Designing a minibinder against a DUF411 domain-containing protein

The target, a DUF411 domain-containing protein from Pseudomonadota: MKPVFEKSLPRRSALGLIGAGALALLSPAARAAAAPSREITIYKSPYCGCCGSWTKILRKHGFEAKVFKMNDLSRVKQQAKLPGNLESCHTAVIDGYFVEGHVPVEAIEKMLTERPRIAGIAVGGMPSGSPGMPGPDPEPYDVVAYTADGRQDVYMSYR

The starting binder, a helical design of 64 residues: DFDSELDYFINYYKDPDFWKKIKEFSEKDPELKKYMEKVKYGEMDEKDMKKFFKLVMKYLKKLQ

In silico complex, binder last:
Amino acid sequence: MKPVFEKSLPRRSALGLIGAGALALLSPAARAAAAPSREITIYKSPYCGCCGSWTKILRKHGFEAKVFKMNDLSRVKQQAKLPGNLESCHTAVIDGYFVEGHVPVEAIEKMLTERPRIAGIAVGGMPSGSPGMPGPDPEPYDVVAYTADGRQDVYMSYR
Amino acid sequence: DFDSELDYFINYYKDPDFWKKIKEFSEKDPELKKYMEKVKYGEMDEKDMKKFFKLVMKYLKKLQ
Repeated sequence: MKPVFEKSLPRRSALGLIGAGALALLSPAARAAAAPSREITIYKSPYCGCCGSWTKILRKHGFEAKVFKMNDLSRVKQQAKLPGNLESCHTAVIDGYFVEGHVPVEAIEKMLTERPRIAGIAVGGMPSGSPGMPGPDPEPYDVVAYTADGRQDVYMSYR
Repeated sequence: DFDSELDYFINYYKDPDFWKKIKEFSEKDPELKKYMEKVKYGEMDEKDMKKFFKLVMKYLKKLQ
């Protein structure tokens, strides 16, 4: 008979349980429900089928898209402070940012993580090979960050 | 009018609880819930959007 090792449950075992419980409350995993909003509102032209393809890609990646079709997007783009050279066939709003055109999910997620002081990000036009724009010859394109006062910088490049 | 309602919706990012509030109202209003499901799982045309925005604005004014 040797119940001796049962007494080796030191006071640290109880402290470990308490510590684990506290870590779980403070851990990023316990805070995953407070992750950045993935609710995105999309204003699109009814004449753009590629906007629908882009929306499906977003939904596949866990974005909760609300889609409104409008004949005239000029008021939405004006409110976005969108430079004219960056215009595309849809304008979206997510978690304090504007997203113009066929922006890759990777770029949207980077922006939501980094929280840059910008108005939004954009892919001007509809480059072949951008998300939702299939084509035989993909074009290189940039995702451009822009500010409300009109500054523009390349945010990400796709070649 | 619709233009002012549209401006409010475009700027919803200034209210981080906007869609949470609308979802809460929809739990008590079957018509609003129908619109919320349509826009979440589909696309809303401009005619339905005008009706939806008007209904949403009615509820948001009650919070004032």

The site combined a helical patch of the target (R75, V76, Q79) with neighboring strands, which carried target T41, Y43, V93, F98 and the stretch from K66 to M70. Binder helix 1 lay against the helical patch and reached onto the strands, while helices 3 and 4 and the loop between them gathered around target F68. Every structure and every statement about binding here came from computation, not from measurement. Below, target residues are labelled as such, and all others belong to the binder.

Round 1. D7N, I10L and N11R were made together in helix 1. D7 had formed a salt bridge with target R75, I10 had nestled among target Y43, V76, Q79 and F98, and N11 had hydrogen-bonded to target Q79. Predicted binding was much weaker than for the starting design, and the binder could not be placed reliably. Losing a charge pair and reshaping a hydrophobic contact may both have contributed.

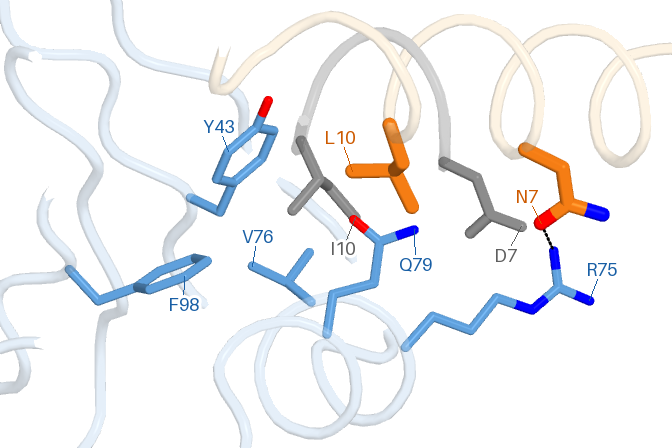
I10L and D7N beside target Y43, R75, V76, Q79 and F98, with old side chains in gray, new ones in orange and target residues in blue. Only one of the repeated predictions is pictured each time, with dashes for its possible hydrogen bonds; the description keeps to bonds found in a majority of the models.

Round 2. I10A alone shortened the isoleucine that touched target Y43, V76, Q79 and F98. The replacement was predicted to be very harmful, and no dependable complex emerged. Alanine's methyl group was probably too small to cover this largely hydrophobic patch.

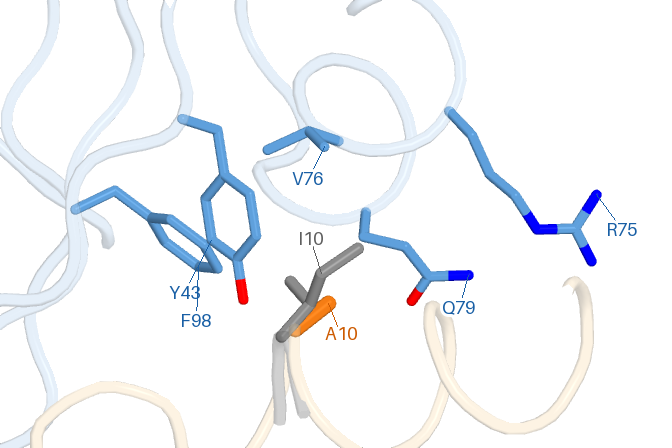
I10A laid onto the earlier pose, with target Y43, R75, V76, Q79 and F98.

Round 3. L63A trimmed a leucine near the end of helix 4 that had no lasting contact with the target. Predicted binding became much stronger, and this design became the current lead. A63 also stayed off the target, but Y12 gained a hydrogen bond to the backbone of target E39 and V39 met target V67, while Y13 left target F98. The effect was presumably indirect, and the contacts did not explain its size.

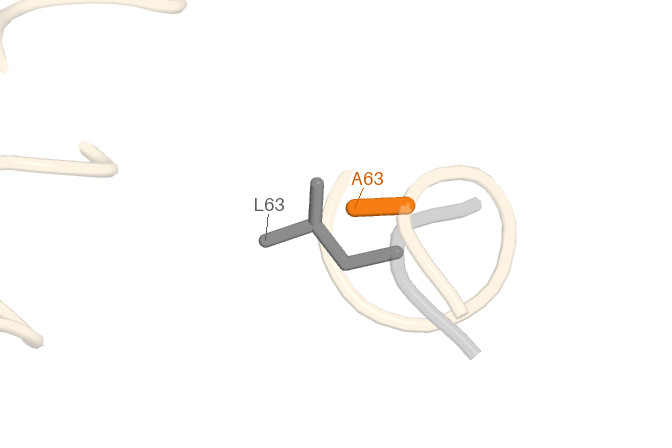
L63A, with the old binder laid onto the new pose and no target residue near enough to draw.

Round 4. E27K and K28S changed helix 2 residues that had no steady hold on the target. They came with V39A in helix 3, where valine had touched target K66, V67 and F68 and shared a backbone hydrogen bond with target V67. Predicted binding fell far below the current lead's. A39 kept the backbone bond but lost its packing against target V67, and L6 and I10 lost target Y43. The smaller side chain may have loosened the fit, though its share was not isolated.

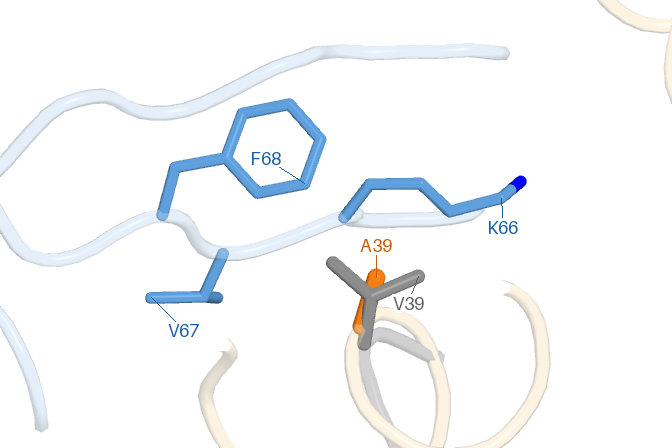
V39A beside target K66, V67 and F68.

Round 5. N11L, W19G and M49W were combined. N11 had bonded to target Q79, W19 had rested against target E39 and K66, and M49 had covered target F68 and M70. Together they were predicted to be very harmful, leaving the binder's position uncertain. Glycine might have destabilized helix 2, tryptophan might have crowded target F68, or the missing polar group at position 11 might have mattered.

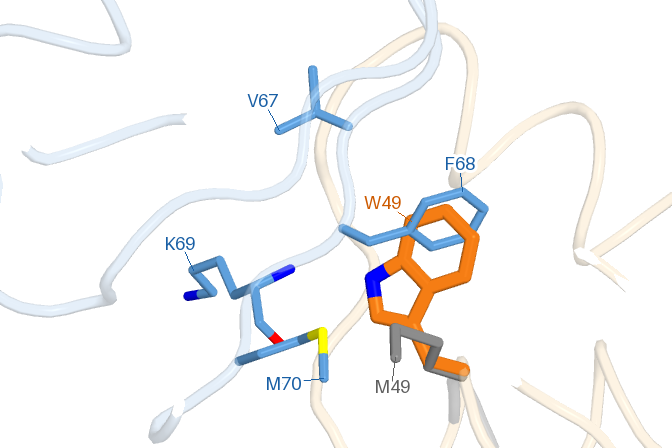
M49W laid onto the earlier pose, with target V67, F68, K69 and M70.

Round 6. The replacements were F2I, E46D and F52Y. F2 had touched target M70, E46 had bonded to the backbone of target K69 and N71, and F52 had leaned on target F68. Predicted binding weakened sharply, with no trustworthy arrangement to inspect. Even conservative changes can disturb close packing, and a new hydroxyl near target F68 was one possible cause.

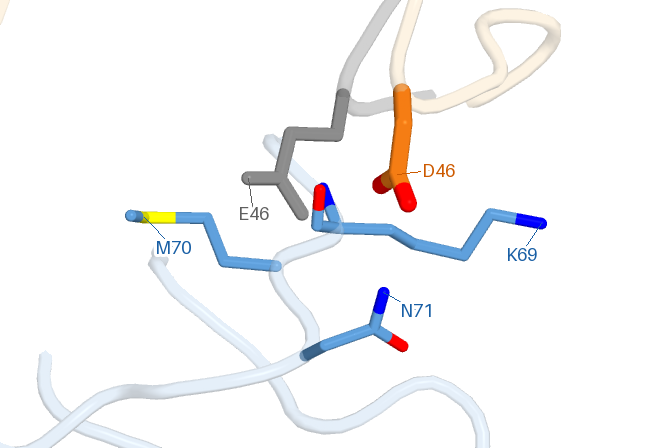
E46D laid onto the earlier pose, with target K69, M70 and N71.

Round 7. V39A was tried alone, shrinking the valine that lay against target K66, V67 and F68. It was predicted to be harmful, though less so than the combination in round 4. Alanine again kept the backbone bond to target V67 without packing against it, and Y12 lost its bonds to the backbone of target E39 and V93. Valine's branches probably helped seat helix 3 on the strand.

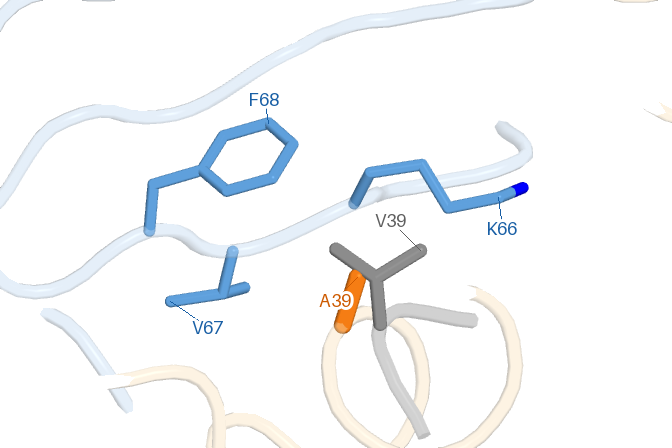
V39A with target K66, V67 and F68.

Round 8. I10M, Y41F and E43P came together. I10 had occupied the patch around target V76 and F98, Y41 had grazed target R59, and E43 had formed a salt bridge with target K44 while touching target V67 and K69. Much weaker binding was predicted, and the model found no convincing placement. Proline removed a charge and may have distorted the loop, while flexible methionine may have fitted less well than isoleucine.

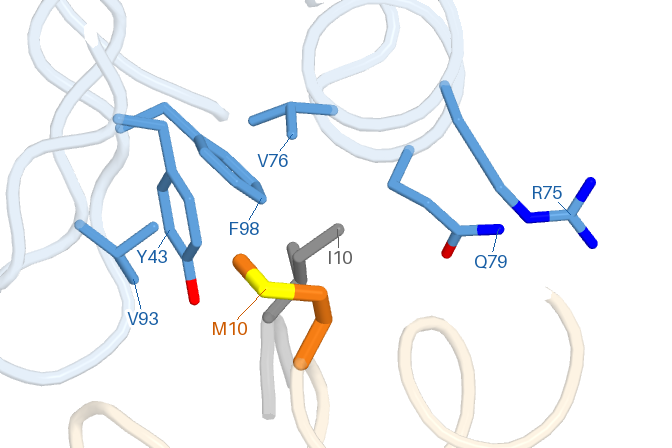
I10M laid onto the earlier pose, with target Y43, R75, V76, Q79, V93 and F98.

Round 9. This round introduced D3N, M36Y and K62E. D3 had made a salt bridge with target R75, M36 had brushed target K66, and K62 had no regular target partner. Predicted binding was stronger, so all three joined L63A in the current lead. N3 still touched target R75 without the salt bridge, Y36 only brushed target K66, and E62 stayed clear. New packing of Y12 against target E39 and T41, and of W19 against target T41, may have helped, but no single replacement could be credited.

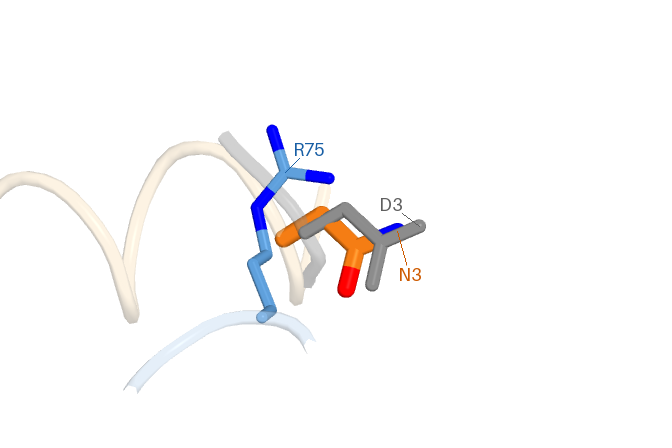
D3N beside target R75.

Round 10. L6M, V39Y and F53L altered three helices. L6 had contacted target Y43, M70 and R75, V39 had sat on target K66 to F68, and F53 had met target F68. The set was predicted to be very harmful and yielded no reliable structure of the complex. Tyrosine may have been too bulky for valine's place, although the other changes could also have spoiled the packing.

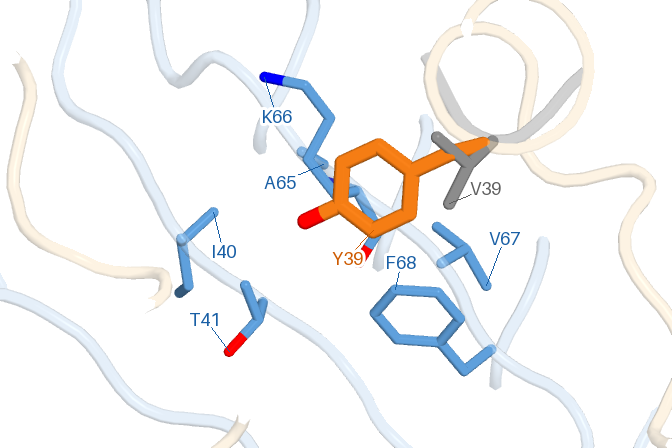
V39Y laid onto the earlier pose, with target I40, T41, A65, K66, V67 and F68.

Round 11. I10L was combined with V39D and K40Y. I10 had touched target Y43, V76, Q79 and F98, V39 had held target K66 to F68, and K40 had touched target K66 and bonded through its backbone to target R59. Predicted binding dropped steeply. L10 missed target F98, Y40 kept only the backbone bond, and D39 left the strand and merely grazed target R59. A carboxylate was probably ill suited to lie against target F68, though it was not tested alone.

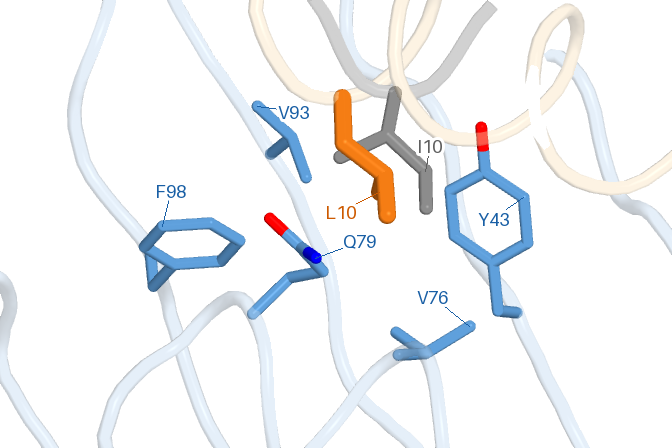
I10L among target Y43, V76, Q79, V93 and F98.

Round 12. M44A shortened a loop residue that had rested on target F68 and made backbone hydrogen bonds with target V67 and K69. The result was far weaker predicted binding. A44 lost both the bonds and the packing, and only skimmed target V67 and K69. In this sequence, methionine's side chain seemed to help hold the loop backbone against the strand.

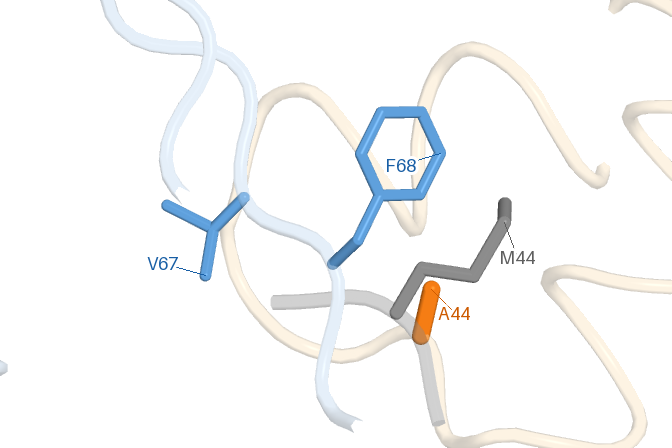
M44A beside target V67 and F68.

Round 13. K14R exchanged one positive side chain for another at the end of helix 1, where lysine had made no persistent target contact. It was predicted to be harmful. R14 made only glancing contact with target G96, while Y12 lost its hold on target E39 and T41. Accommodating the larger guanidinium group may have shifted this end of the helix.

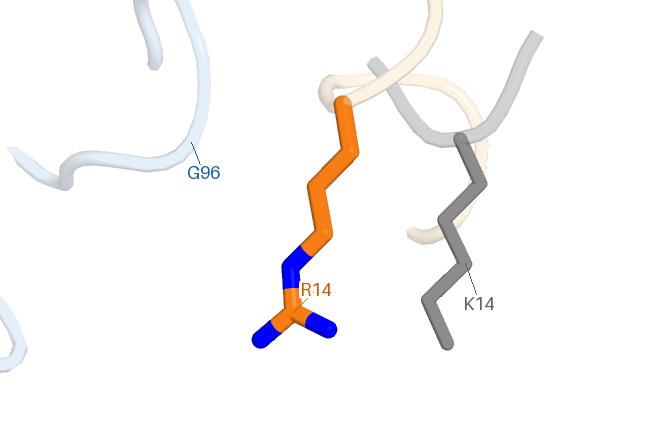
K14R beside target G96.

Round 14. V39A was repeated on the lead from round 9, whose valine still touched target K66, V67 and F68. Once more, predicted binding was weaker. A39 lost the packing against target V67, and closer contact between Y36 and target K66 apparently did not compensate.

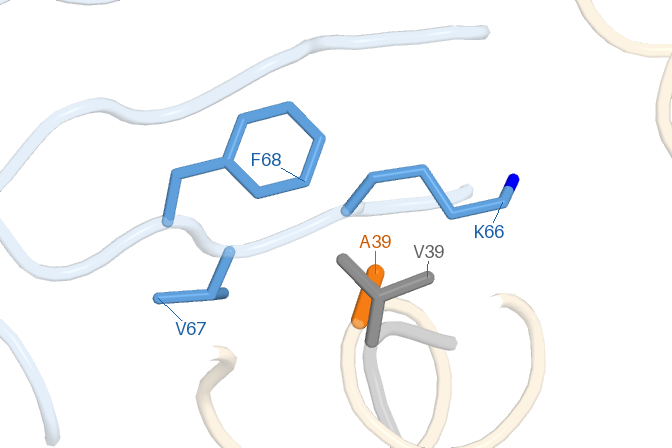
V39A next to target K66, V67 and F68.

Round 15. Y13D accompanied V39A and M44A. Y13 had lain on target V93, D95 and G96, while V39 and M44 had both touched target F68 and paired with that strand's backbone. The combination was predicted to be harmless but about level with the current lead, which was retained. D13 hydrogen-bonded to target T41, and K14 reached target G96 and F98. Both alanines kept their backbone bonds and touched target F68, so methionine was not indispensable for seating the loop. Since each alanine alone had weakened predicted binding, Y13D may have offset their cost.

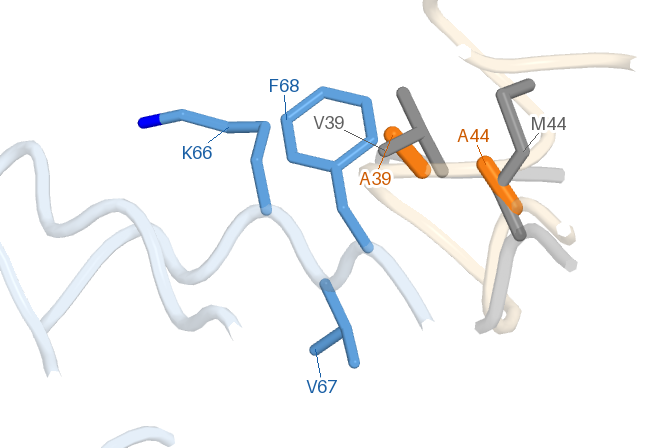
V39A and M44A with target K66, V67 and F68.

Round 16. Y13D was next combined with D15A and F25W. Y13 had covered target V93, D95 and G96, whereas neither D15 in the following loop nor F25 in helix 2 had steadily touched the target. The set was predicted to be helpful and entered the current lead. D13 again bonded to target T41, K14 gained packing and a backbone bond with target G96, and N11 lost its bond to target Q79. A short polar residue at position 13 may have let the helix end approach more closely, but the other replacements could also have contributed.

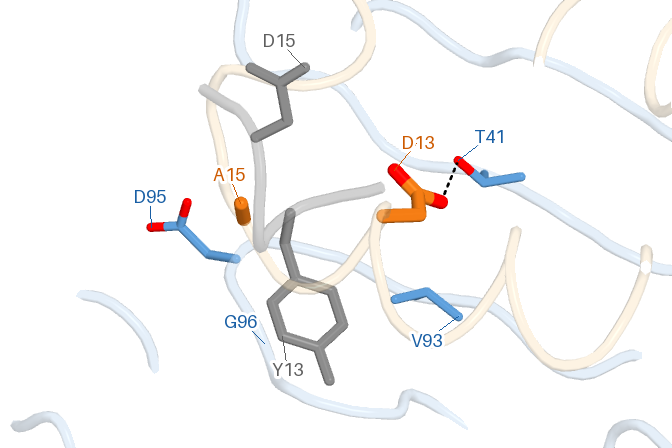
Y13D and D15A near target T41, V93, D95 and G96.

Round 17. F53M replaced a helix 4 ring that had rested against target F68. Predicted binding weakened, and the replacement was dropped. M53 no longer met target F68 and scarcely reached target Y43, while F2 lost target M70 and L6 lost target Y43. The rigid ring probably supported this hydrophobic cluster better than a flexible chain did.

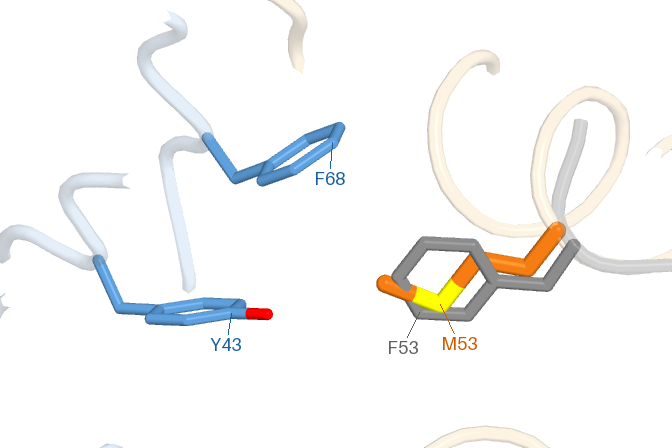
F53M beside target Y43 and F68.

The best design overall came from round 16. It carried D3N, Y13D, D15A, F25W, M36Y, K62E and L63A, its interface was modelled with confidence, and its predicted binding was much stronger than at the start.

Its sequence: DFNSELDYFINYDKAPDFWKKIKEWSEKDPELKKYYEKVKYGEMDEKDMKKFFKLVMKYLKEAQ

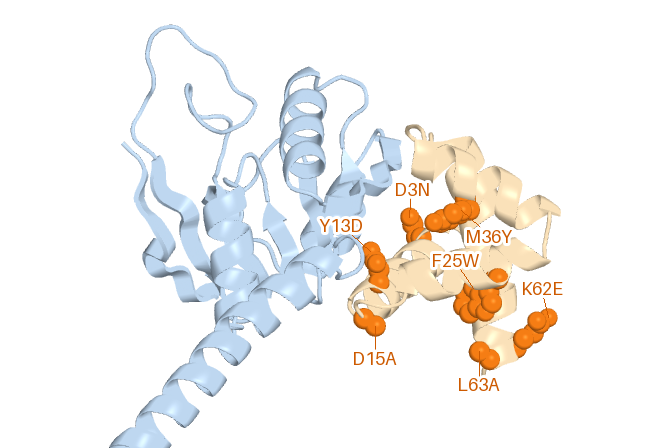
The whole final complex, with the target in pale blue, the binder in pale orange and side chains that differ from the start as orange spheres.

The predictions favored a binder that covered two hydrophobic areas. One, around target V76 and F98, was best served by isoleucine at position 10, with L6 close by. The other centered on target F68, which was surrounded by aromatic F9, W19, F52 and F53 and nonpolar V39, M44 and M49. Single replacements supported isoleucine at 10, valine at 39, methionine at 44 and phenylalanine at 53, although alanines at 39 and 44 were tolerated together alongside D13.

Around these areas, the favored design paired the backbone of positions 44 and 46 with the target strand at V67 and K69. It set acidic D7 and E43 against target R75 and K44, a short hydrogen-bond acceptor at 13 against target T41, and K14 against target G96. Evidence for the acidic side chains came only from contacts and combined replacements.

The predictions argued against shrinking position 10, removing the ring at 53 or using arginine at 14. Less directly, they argued against a bulky or charged residue at 39, glycine at 19, proline at 43 and tryptophan at 49. They also favored alanine over leucine at 63, so positions away from the interface deserved attention too.